User: A histidine on a loop of the target sits beside a largely helical binding site. The target is a DUF1890 domain-containing protein from Methanomicrobiales, and the design is a 76-residue minibinder.

Target sequence: MPEEPTQRVAVLVMGCPKVPVQTSLVLYLSNRMKKAGIRTIIAGTPSARQLIRVADPDGHYTMEMKDLDATIAALAKGDLTVTESYVFVHNDAGVSYAATMQSLTNQPVMAIIFGEEAEQIAQEITFPCTVIAEPATHNPMSLKNRLEEAAPWDA

Starting binder: SLLEKAYEKLHKYLEKNIEGGGYKLYIDFQLKMLFKGGDGDDDDEIDKKYDKEFKKFLKQFKKEFPDFDLDFDFDN

This is the structural model for those sequences.
């Protein structure tokens, strides 16, 4: 009966990488959640996870890292339970991952939408989901400001 | 095959941009800016501070990593 976990478990979802802001913002959010005592799982494609390993070889900003497809499978089977999902989105695949996380977990989902098409992509979110979207490619600060306003690391 | 081409693209990107340390250095810069925090400045002031530091960083970065590809895409 995992309907009321006593610990927050956040999963941060990364599709295939694009511009550098995905990696830096994932590490930023992961570190903030980790320091708040929240169990934090980065679920990424192989290429996205490799970029994390290169950027954070000592694991300074991260806690757990898993394959994206394996994580989705574990959630579907009930082998993993999470309390919240943060999905980094820059294309239709990212929107699909956000929808998948909402359907599989029935827990809060935040779509963190970046890239030049962020506003158009935000319009594709038609399911229950908190959306923050900025046309960030090289400058991560506007999305960081939106994350600070939301302050998901606070209870 | 498409899978072979996708794997080769990833390998070439890693050799060119990542194993030489450029990617880590670039991300270290962005993390420094992200963890600096804003002092309640409006978004315009924050963007101007970032743009100023980014231009300084990029000038030095391009000297060491002139072929670094900032806009690559792994979509297959």
């Amino acid at each position: 009966m995992p309907e009321e976990p006593t610990q927050r478990v956040a999963v941060l979802v990364m599709g295939c990488p694009k511009v550098p802001v995905q990696t830096s913002l994932v590490l930023y959010l992961s570190n903030r959640m980790k320091k708040a005592g929240i169990r934090t799982i980065i679920a990424g494609t192989p290429s996205a996870r490799q970029l994390i390993r290169v950027a954070d070889p000592d694991g300074h900003y991260t806690m757990e890292m898993k394959d994206l497809d394996a994580t989705i499978a574990a959630l579907a089977k009930g082998d993993l339970t999470v309390t919240e999902s943060y999905v980094f989105v820059h294309n239709d695949a990212g929107v699909s991952y956000a929808a998948t996380m909402q359907s599989l977990t029935n827990q809060p989902v935040m779509a963190i939408i970046f890239g030049e098409e962020a506003e158009q992509i935000a319009q594709e979110i038609t399911f229950p989901c908190t959306v923050i979207a900025e046309p960030a490619t090289h400058n991560p600060m506007s999305l960081k400001n939106r994350l600070e306003e939301a302050a998901p690391w606070d209870a | 095959s498409l899978l072979e081409k996708a794997y080769e693209k990833l390998h070439k990107y890693l050799e060119k941009n990542i194993e030489g340390g450029g990617y880590k250095l670039y991300i270290d810069f962005q993390l420094k800016m992200l963890f600096k925090g804003g002092d309640g400045d409006d978004d315009d002031e924050i963007d101007k501070k970032y743009d100023k530091e980014f231009k300084k960083f990029l000038k030095q970065f391009k000297k060491e990593f002139p072929d670094f590809d900032l806009d690559f895409d792994f979509d297959n």

How do they fit together?

Advisor: Binder helix 3 lies against the target stretch that begins with that histidine, His138, while helix 2 follows the target helix bearing Pro20, Ser24 and Tyr28. All structures and binding changes here are computed, reflecting how a model rates each variant's interface, and none is measured. Each step starts from the best design so far, and residues are the binder's unless assigned to the target.

User: What do p.Tyr50Glu and p.Phe54Tyr do in helix 3?

Advisor: The pair is predicted to bind far more weakly and is dropped. Tyr50 hydrogen-bonds to the backbone of target His138 and covers target Asn139, Pro140 and Met141, whereas Glu50 reaches only the methionine. Tyr54 leans more fully on the histidine than Phe54 does. A carboxylate may suit this partly nonpolar patch poorly, though the mutations' effects cannot be separated.

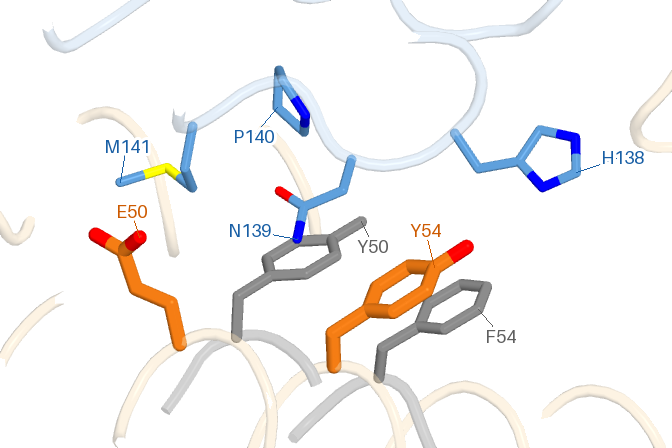
Mutations p.Tyr50Glu and p.Phe54Tyr, with old side chains gray, new ones orange, and target His138, Asn139, Pro140 and Met141 blue. Dashes in these pictures mark polar contacts in a single prediction; the text counts only contacts that most of the models share.

User: What about p.Asp42Ser in a loop, with p.Asp43Glu in helix 3?

Advisor: This is a better predicted binder, and both mutations carry forward. Position 42 has no stable target contact either way. Glu43 keeps the salt bridge to target Arg146 and rests against target Asn145 instead of hydrogen-bonding to it, though it nears the like-charged target Glu149. The Leu34 backbone gains a hydrogen bond to target Lys144. Longer reach or less negative charge might help.

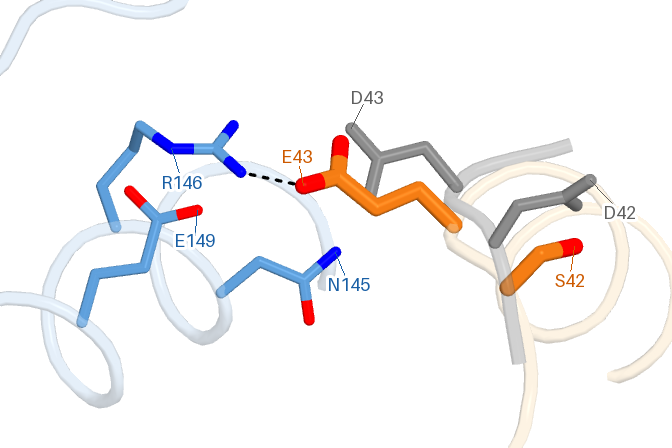
Mutations p.Asp43Glu and p.Asp42Ser with target Asn145, Arg146 and Glu149.

User: How does p.Ile46Phe fare, a turn further along?

Advisor: It underperforms heavily in silico and is discarded. Both side chains touch target Met141, but the Glu43 salt bridge and Leu34 backbone hydrogen bond disappear, and Asp39 approaches the similarly charged target Glu148. The ring may be too bulky for its neighbours to stay seated.

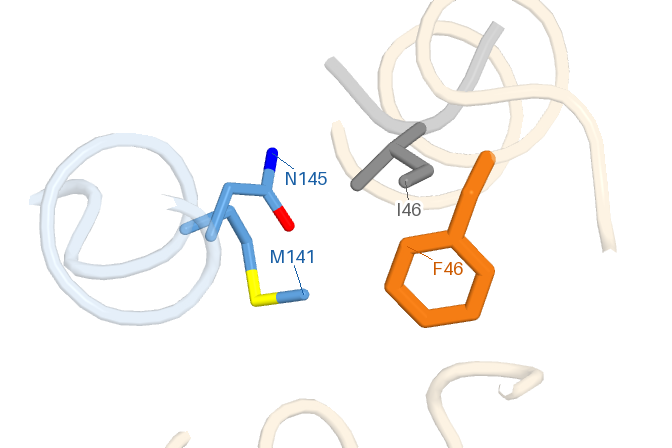
Mutation p.Ile46Phe with target Met141 and Asn145.

User: And p.Tyr26Gln in helix 2, with p.Tyr50Thr?

Advisor: Predicted binding is far weaker, so both tyrosines stay. Tyr26 normally rests on target Pro20, and Tyr50 spans target His138 to Met141. The variant cannot be placed reliably, so its contacts are unknown. Removing both rings plausibly costs too much packing surface.

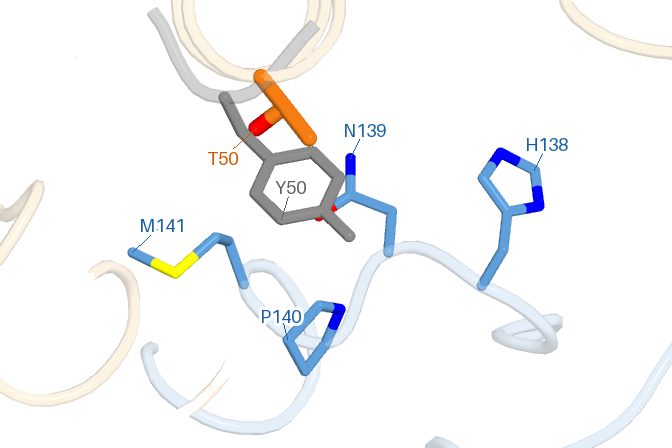
Mutation p.Tyr50Thr with target His138 through Met141.

User: What does p.Tyr50Arg do alone?

Advisor: It performs about the same in silico, and Tyr50 is retained. Of the tyrosine's partners, arginine keeps only target Asn139. Glu43 loses its salt bridge but also its closeness to target Glu149, while His11 meets target His138. These changes may offset one another, and the ring at position 50 appears not to be essential.

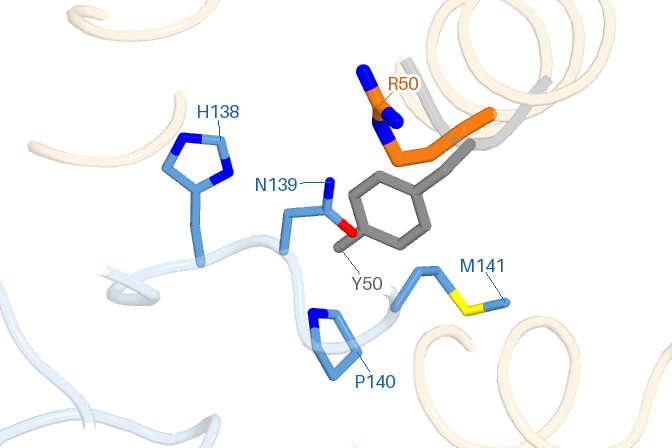
Mutation p.Tyr50Arg with target His138 through Met141.

User: What happens with p.Leu34Trp in helix 2?

Advisor: It makes a far poorer predicted binder and is set aside. Leu34 nestles among target Ser24, Tyr28, Pro140 and Lys144. Tryptophan also reaches target Leu25, Leu143 and Leu147 and hydrogen-bonds to the serine, but the Glu43 salt bridge breaks. Despite the added contacts, the indole may overfill this pocket.

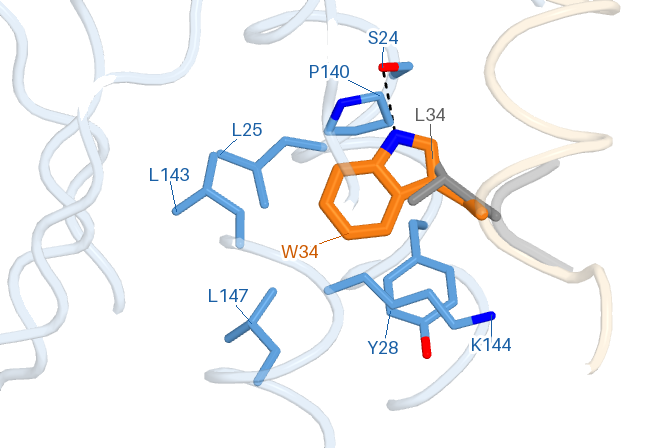
Mutation p.Leu34Trp with target Ser24, Leu25, Tyr28, Pro140, Leu143, Lys144 and Leu147.

User: And p.Glu43His?

Advisor: The variant is predicted to bind more weakly, so Glu43 remains. Histidine still lies against target Asn145 and hydrogen-bonds to target Glu149, but gives up the salt bridge to target Arg146. Here that charge pair seems worth more than relief from the nearby repulsion.

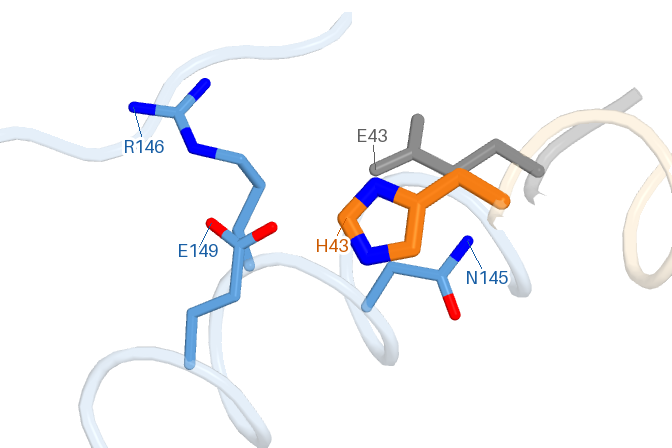
Mutation p.Glu43His with target Asn145, Arg146 and Glu149.

User: How about p.Ile46Leu?

Advisor: It underperforms in silico and is not kept. Isoleucine sits firmly against target Met141, while leucine only grazes it and target Asn145. Since the two are the same size, the position of the branch probably matters.

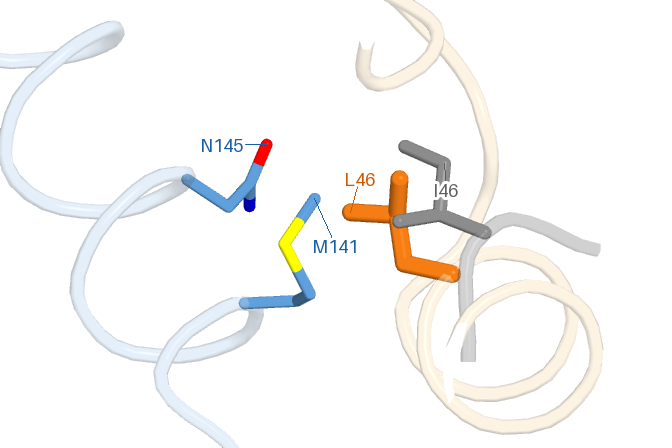
Mutation p.Ile46Leu with target Met141 and Asn145.

User: What comes of p.Met33Phe in helix 2?

Advisor: The result is a poorer predicted binder, so Met33 stays. The ring presses on target Met141, which Met33 only brushes, and Asp51 gains a hydrogen bond to target Asn139. However, the Leu34 backbone loses its bond to target Lys144, perhaps because the added bulk displaces the helix end.

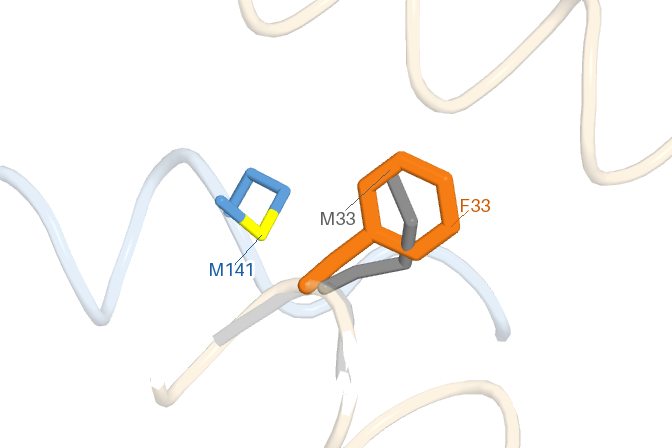
Mutation p.Met33Phe with target Met141.

User: What comes of p.Phe54Leu in helix 3?

Advisor: It is predicted to bind more tightly, and joins Ser42 and Glu43 in the best design so far. Phe54 lies against target His138, whereas leucine hardly reaches it. That reduced contact does not itself explain the gain, though a smaller side chain might let the target loop settle more comfortably.

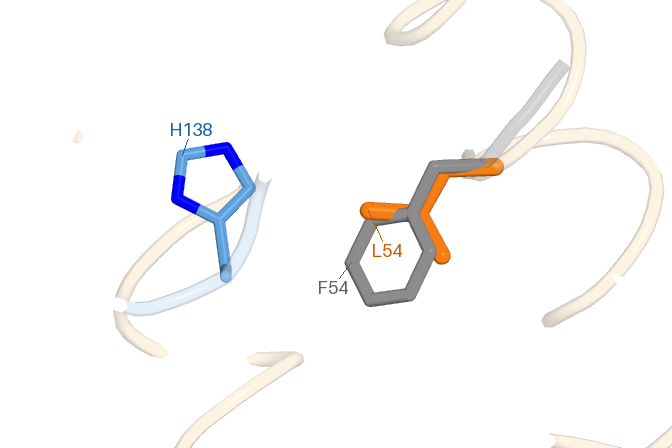
Mutation p.Phe54Leu with target His138.

User: How does p.His11Glu in helix 1 fare with p.Leu34Met?

Advisor: Together they underperform by a wide margin in silico, and neither is kept. His11 hydrogen-bonds to the backbone of target Lys18 and touches target Val19 and Pro20, while glutamate finds no lasting partner. Met34 stays in the pocket but lacks leucine's current contact with target Leu25 and its backbone bond to target Lys144. The binder also shifts, and either mutation could be responsible.

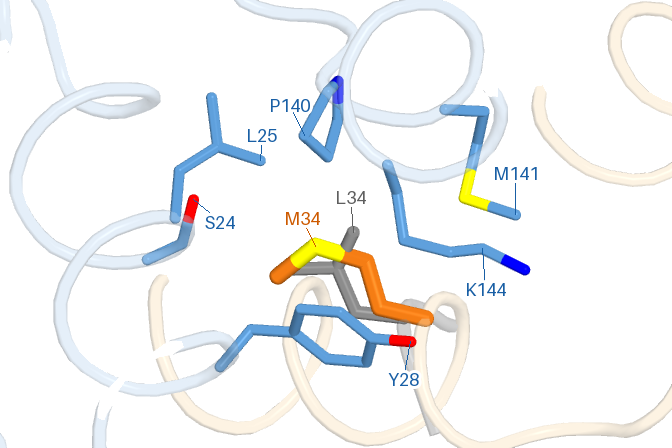
Mutation p.Leu34Met with target Ser24, Leu25, Tyr28, Pro140 and Lys144.

User: And p.Glu4His in helix 1, with p.Leu34Ile?

Advisor: This pair is a much poorer predicted binder and is dropped. Glu4 skims target His138, and His4 makes no consistent contact. Ile34 loses target Leu25 and the backbone bond to target Lys144. The binder moves, parting Tyr7 from target His138 and His11 from target Lys18 and Val19. Branching near the backbone may fit the pocket badly, but this step does not isolate it.

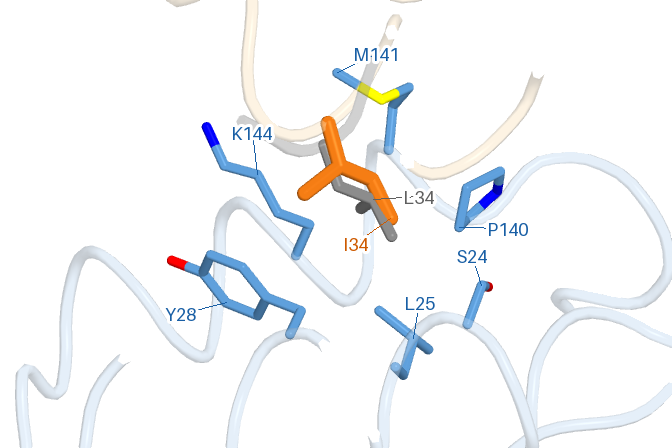
Mutation p.Leu34Ile with target Ser24, Leu25, Tyr28, Pro140 and Lys144.

User: What does p.Met33Phe do now that Leu54 is present?

Advisor: It is predicted to bind far more weakly and is again left out. The ring engages target Met141 as before, and Tyr26 gains a hydrogen bond to target His138. Yet Tyr7 leaves that histidine, and His11 loses target Lys18 and Val19. In both backgrounds, the closer local packing seems to cost contacts elsewhere.

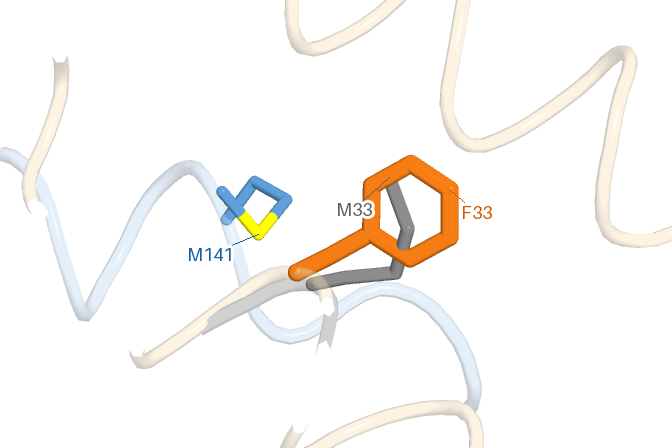
Mutation p.Met33Phe with target Met141.

User: What about p.Leu34Trp with p.Tyr50Trp?

Advisor: The combination greatly underperforms in silico and is discarded. Trp50 reproduces the tyrosine's contacts, and Trp34 adds target Val21 and Met141 to leucine's. Meanwhile Gln30 loses target Pro140, Glu43 loses target Asn145, and the Lys36 backbone loses its hydrogen bond to target Lys144. Crowding at position 34 would fit the earlier result for p.Leu34Trp alone, leaving the effect of Trp50 unknown.

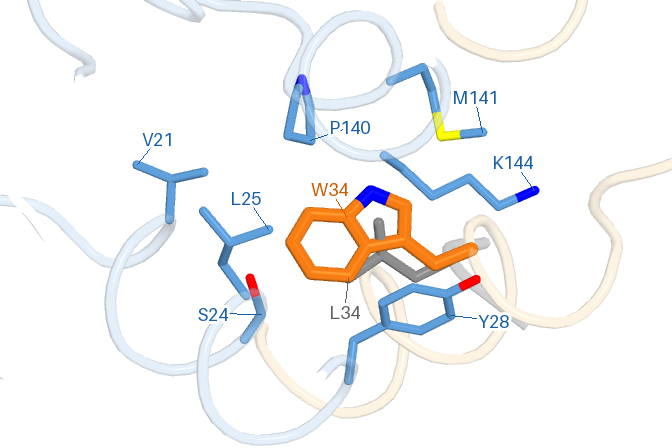
Mutation p.Leu34Trp with target Val21, Ser24, Leu25, Tyr28, Pro140, Met141 and Lys144.

User: And p.Tyr26Phe, with p.Asp47Asn in helix 3?

Advisor: Predicted binding is essentially unchanged, and neither is adopted. Phe26 still covers target Pro20, Asn47 still hydrogen-bonds to target Asn139, and Asp51 gains a bond to target His138. The hydroxyl at position 26 and the charge at 47 look dispensable, at least when removed together.

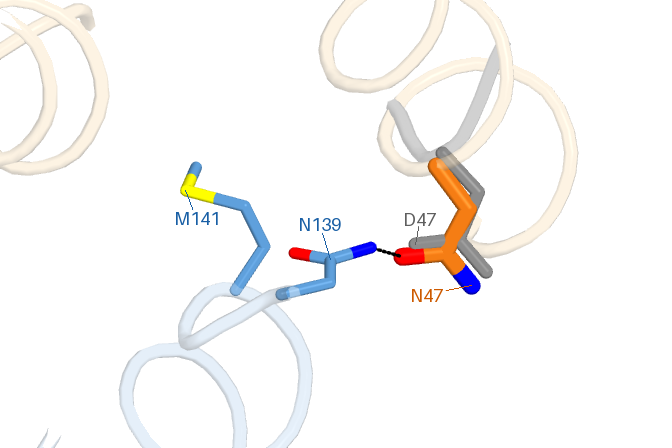
Mutation p.Asp47Asn with target Asn139 and Met141.

User: What does p.His11Glu do alone?

Advisor: It gives a far poorer predicted binder, so His11 stays. The histidine's hold on target Lys18, Val19 and Pro20 vanishes. Tyr7 also loses target His138, Ile18 loses target Leu51, and Glu19 loses its hydrogen bond to target Gln50, suggesting that His11 helps seat this whole side. This mutation could therefore account for the earlier paired result without any harm from Met34.

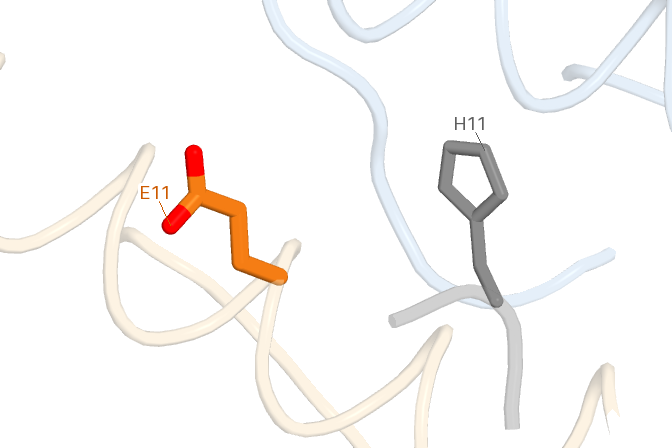
Mutation p.His11Glu, with the old binder laid onto the new pose and no target residue near enough to draw.

User: How do p.Tyr23Asp and p.Ile27Glu fare in helix 2?

Advisor: The variant is predicted to bind much more weakly and is dropped. Tyr23 hydrogen-bonds to target Thr23 and lies across target Pro20, Leu51 and Val54, while aspartate keeps only the valine. Glu27 retains isoleucine's contacts with target Thr23 and Ala55 but loses target Pro20, as does Tyr26. Burying carboxylates on this mostly nonpolar surface is probably costly, though each one's share is unclear.

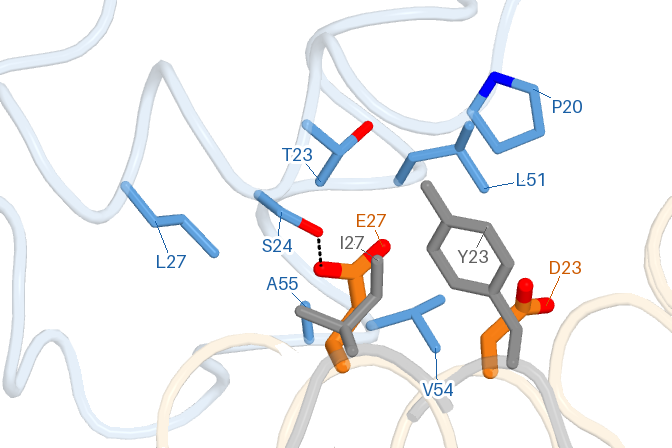
Mutations p.Ile27Glu and p.Tyr23Asp with target Pro20, Thr23, Leu51, Val54 and Ala55.

User: What about p.Asp69Lys, in a loop?

Advisor: It comes out level in silico, and Asp69 remains. Neither side chain makes lasting contact with the target, which probably explains why the charge reversal is tolerated. Elsewhere, Ile27 picks up target Ser24.

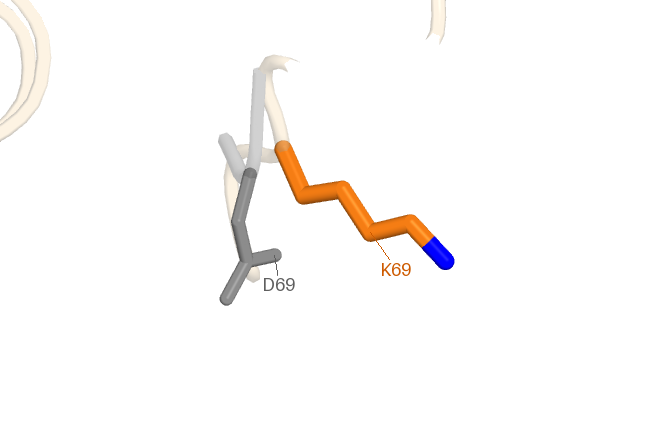
Mutation p.Asp69Lys, with no target residue near enough to draw.

User: And p.Leu34Val with p.Phe35Trp in helix 2?

Advisor: They underperform in silico and are not kept. Trp35 meets target Tyr28, Asn31 and Tyr61, just as phenylalanine does. Val34 loses target Ser24 and Leu25, and the backbone bonds from positions 34 and 36 to target Lys144 both go. Valine may be too short for the pocket, although tryptophan could also contribute.

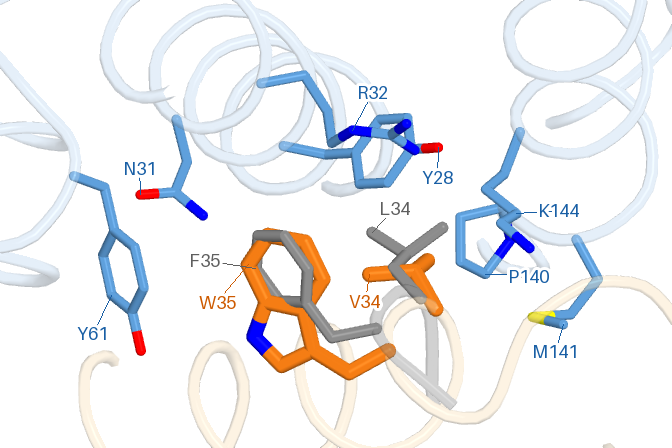
Mutations p.Leu34Val and p.Phe35Trp with target Tyr28, Asn31, Tyr61, Pro140 and Lys144.

User: Where does that leave the design?

Advisor: The overall best carries p.Asp42Ser, p.Asp43Glu and p.Phe54Leu. It is a far better predicted binder than the start, with a confidently modelled interface.

Final binder: SLLEKAYEKLHKYLEKNIEGGGYKLYIDFQLKMLFKGGDGDSEDEIDKKYDKELKKFLKQFKKEFPDFDLDFDFDN

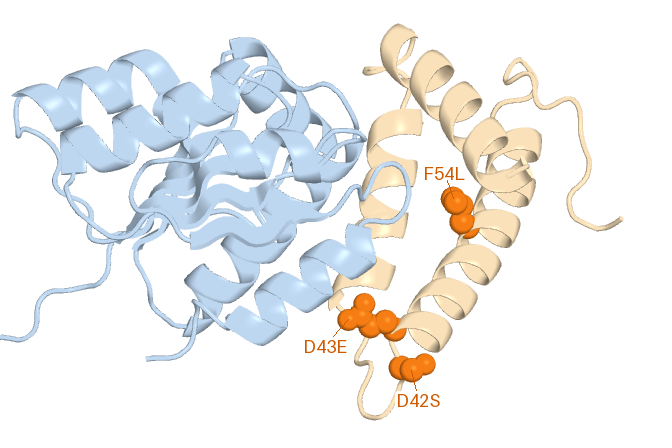
The whole final complex, with the target pale blue, the binder pale orange, and side chains that differ from the start as orange spheres.

User: What does this target want from a binder?

Advisor: The predictions favor a largely nonpolar face on helix 2, with Tyr23, a ring at position 26 and Ile27 around target Pro20, and Leu31 and Phe35 against target Tyr61. They favor leucine at 34, between target Tyr28 and Pro140. Every variant replacing it does worse, though only tryptophan is examined alone.

Around that core, they favor histidine at 11 beside the backbone of target Lys18, isoleucine at 46 on target Met141, and leucine over phenylalanine at 54. Glutamate at 43, accompanied by Ser42, suits target Arg146, and position 47 offers target Asn139 a hydrogen-bonding partner. Tyr50 covers the stretch from target His138, although arginine is tolerated there.

The predictions disfavor large rings at 33, 34 and 46, an acid at 11, paired acids at 23 and 27, and the combinations placing glutamate or threonine at 50. Extra local contact tends to be a poor trade in these models when it disturbs hydrogen bonds and packing elsewhere.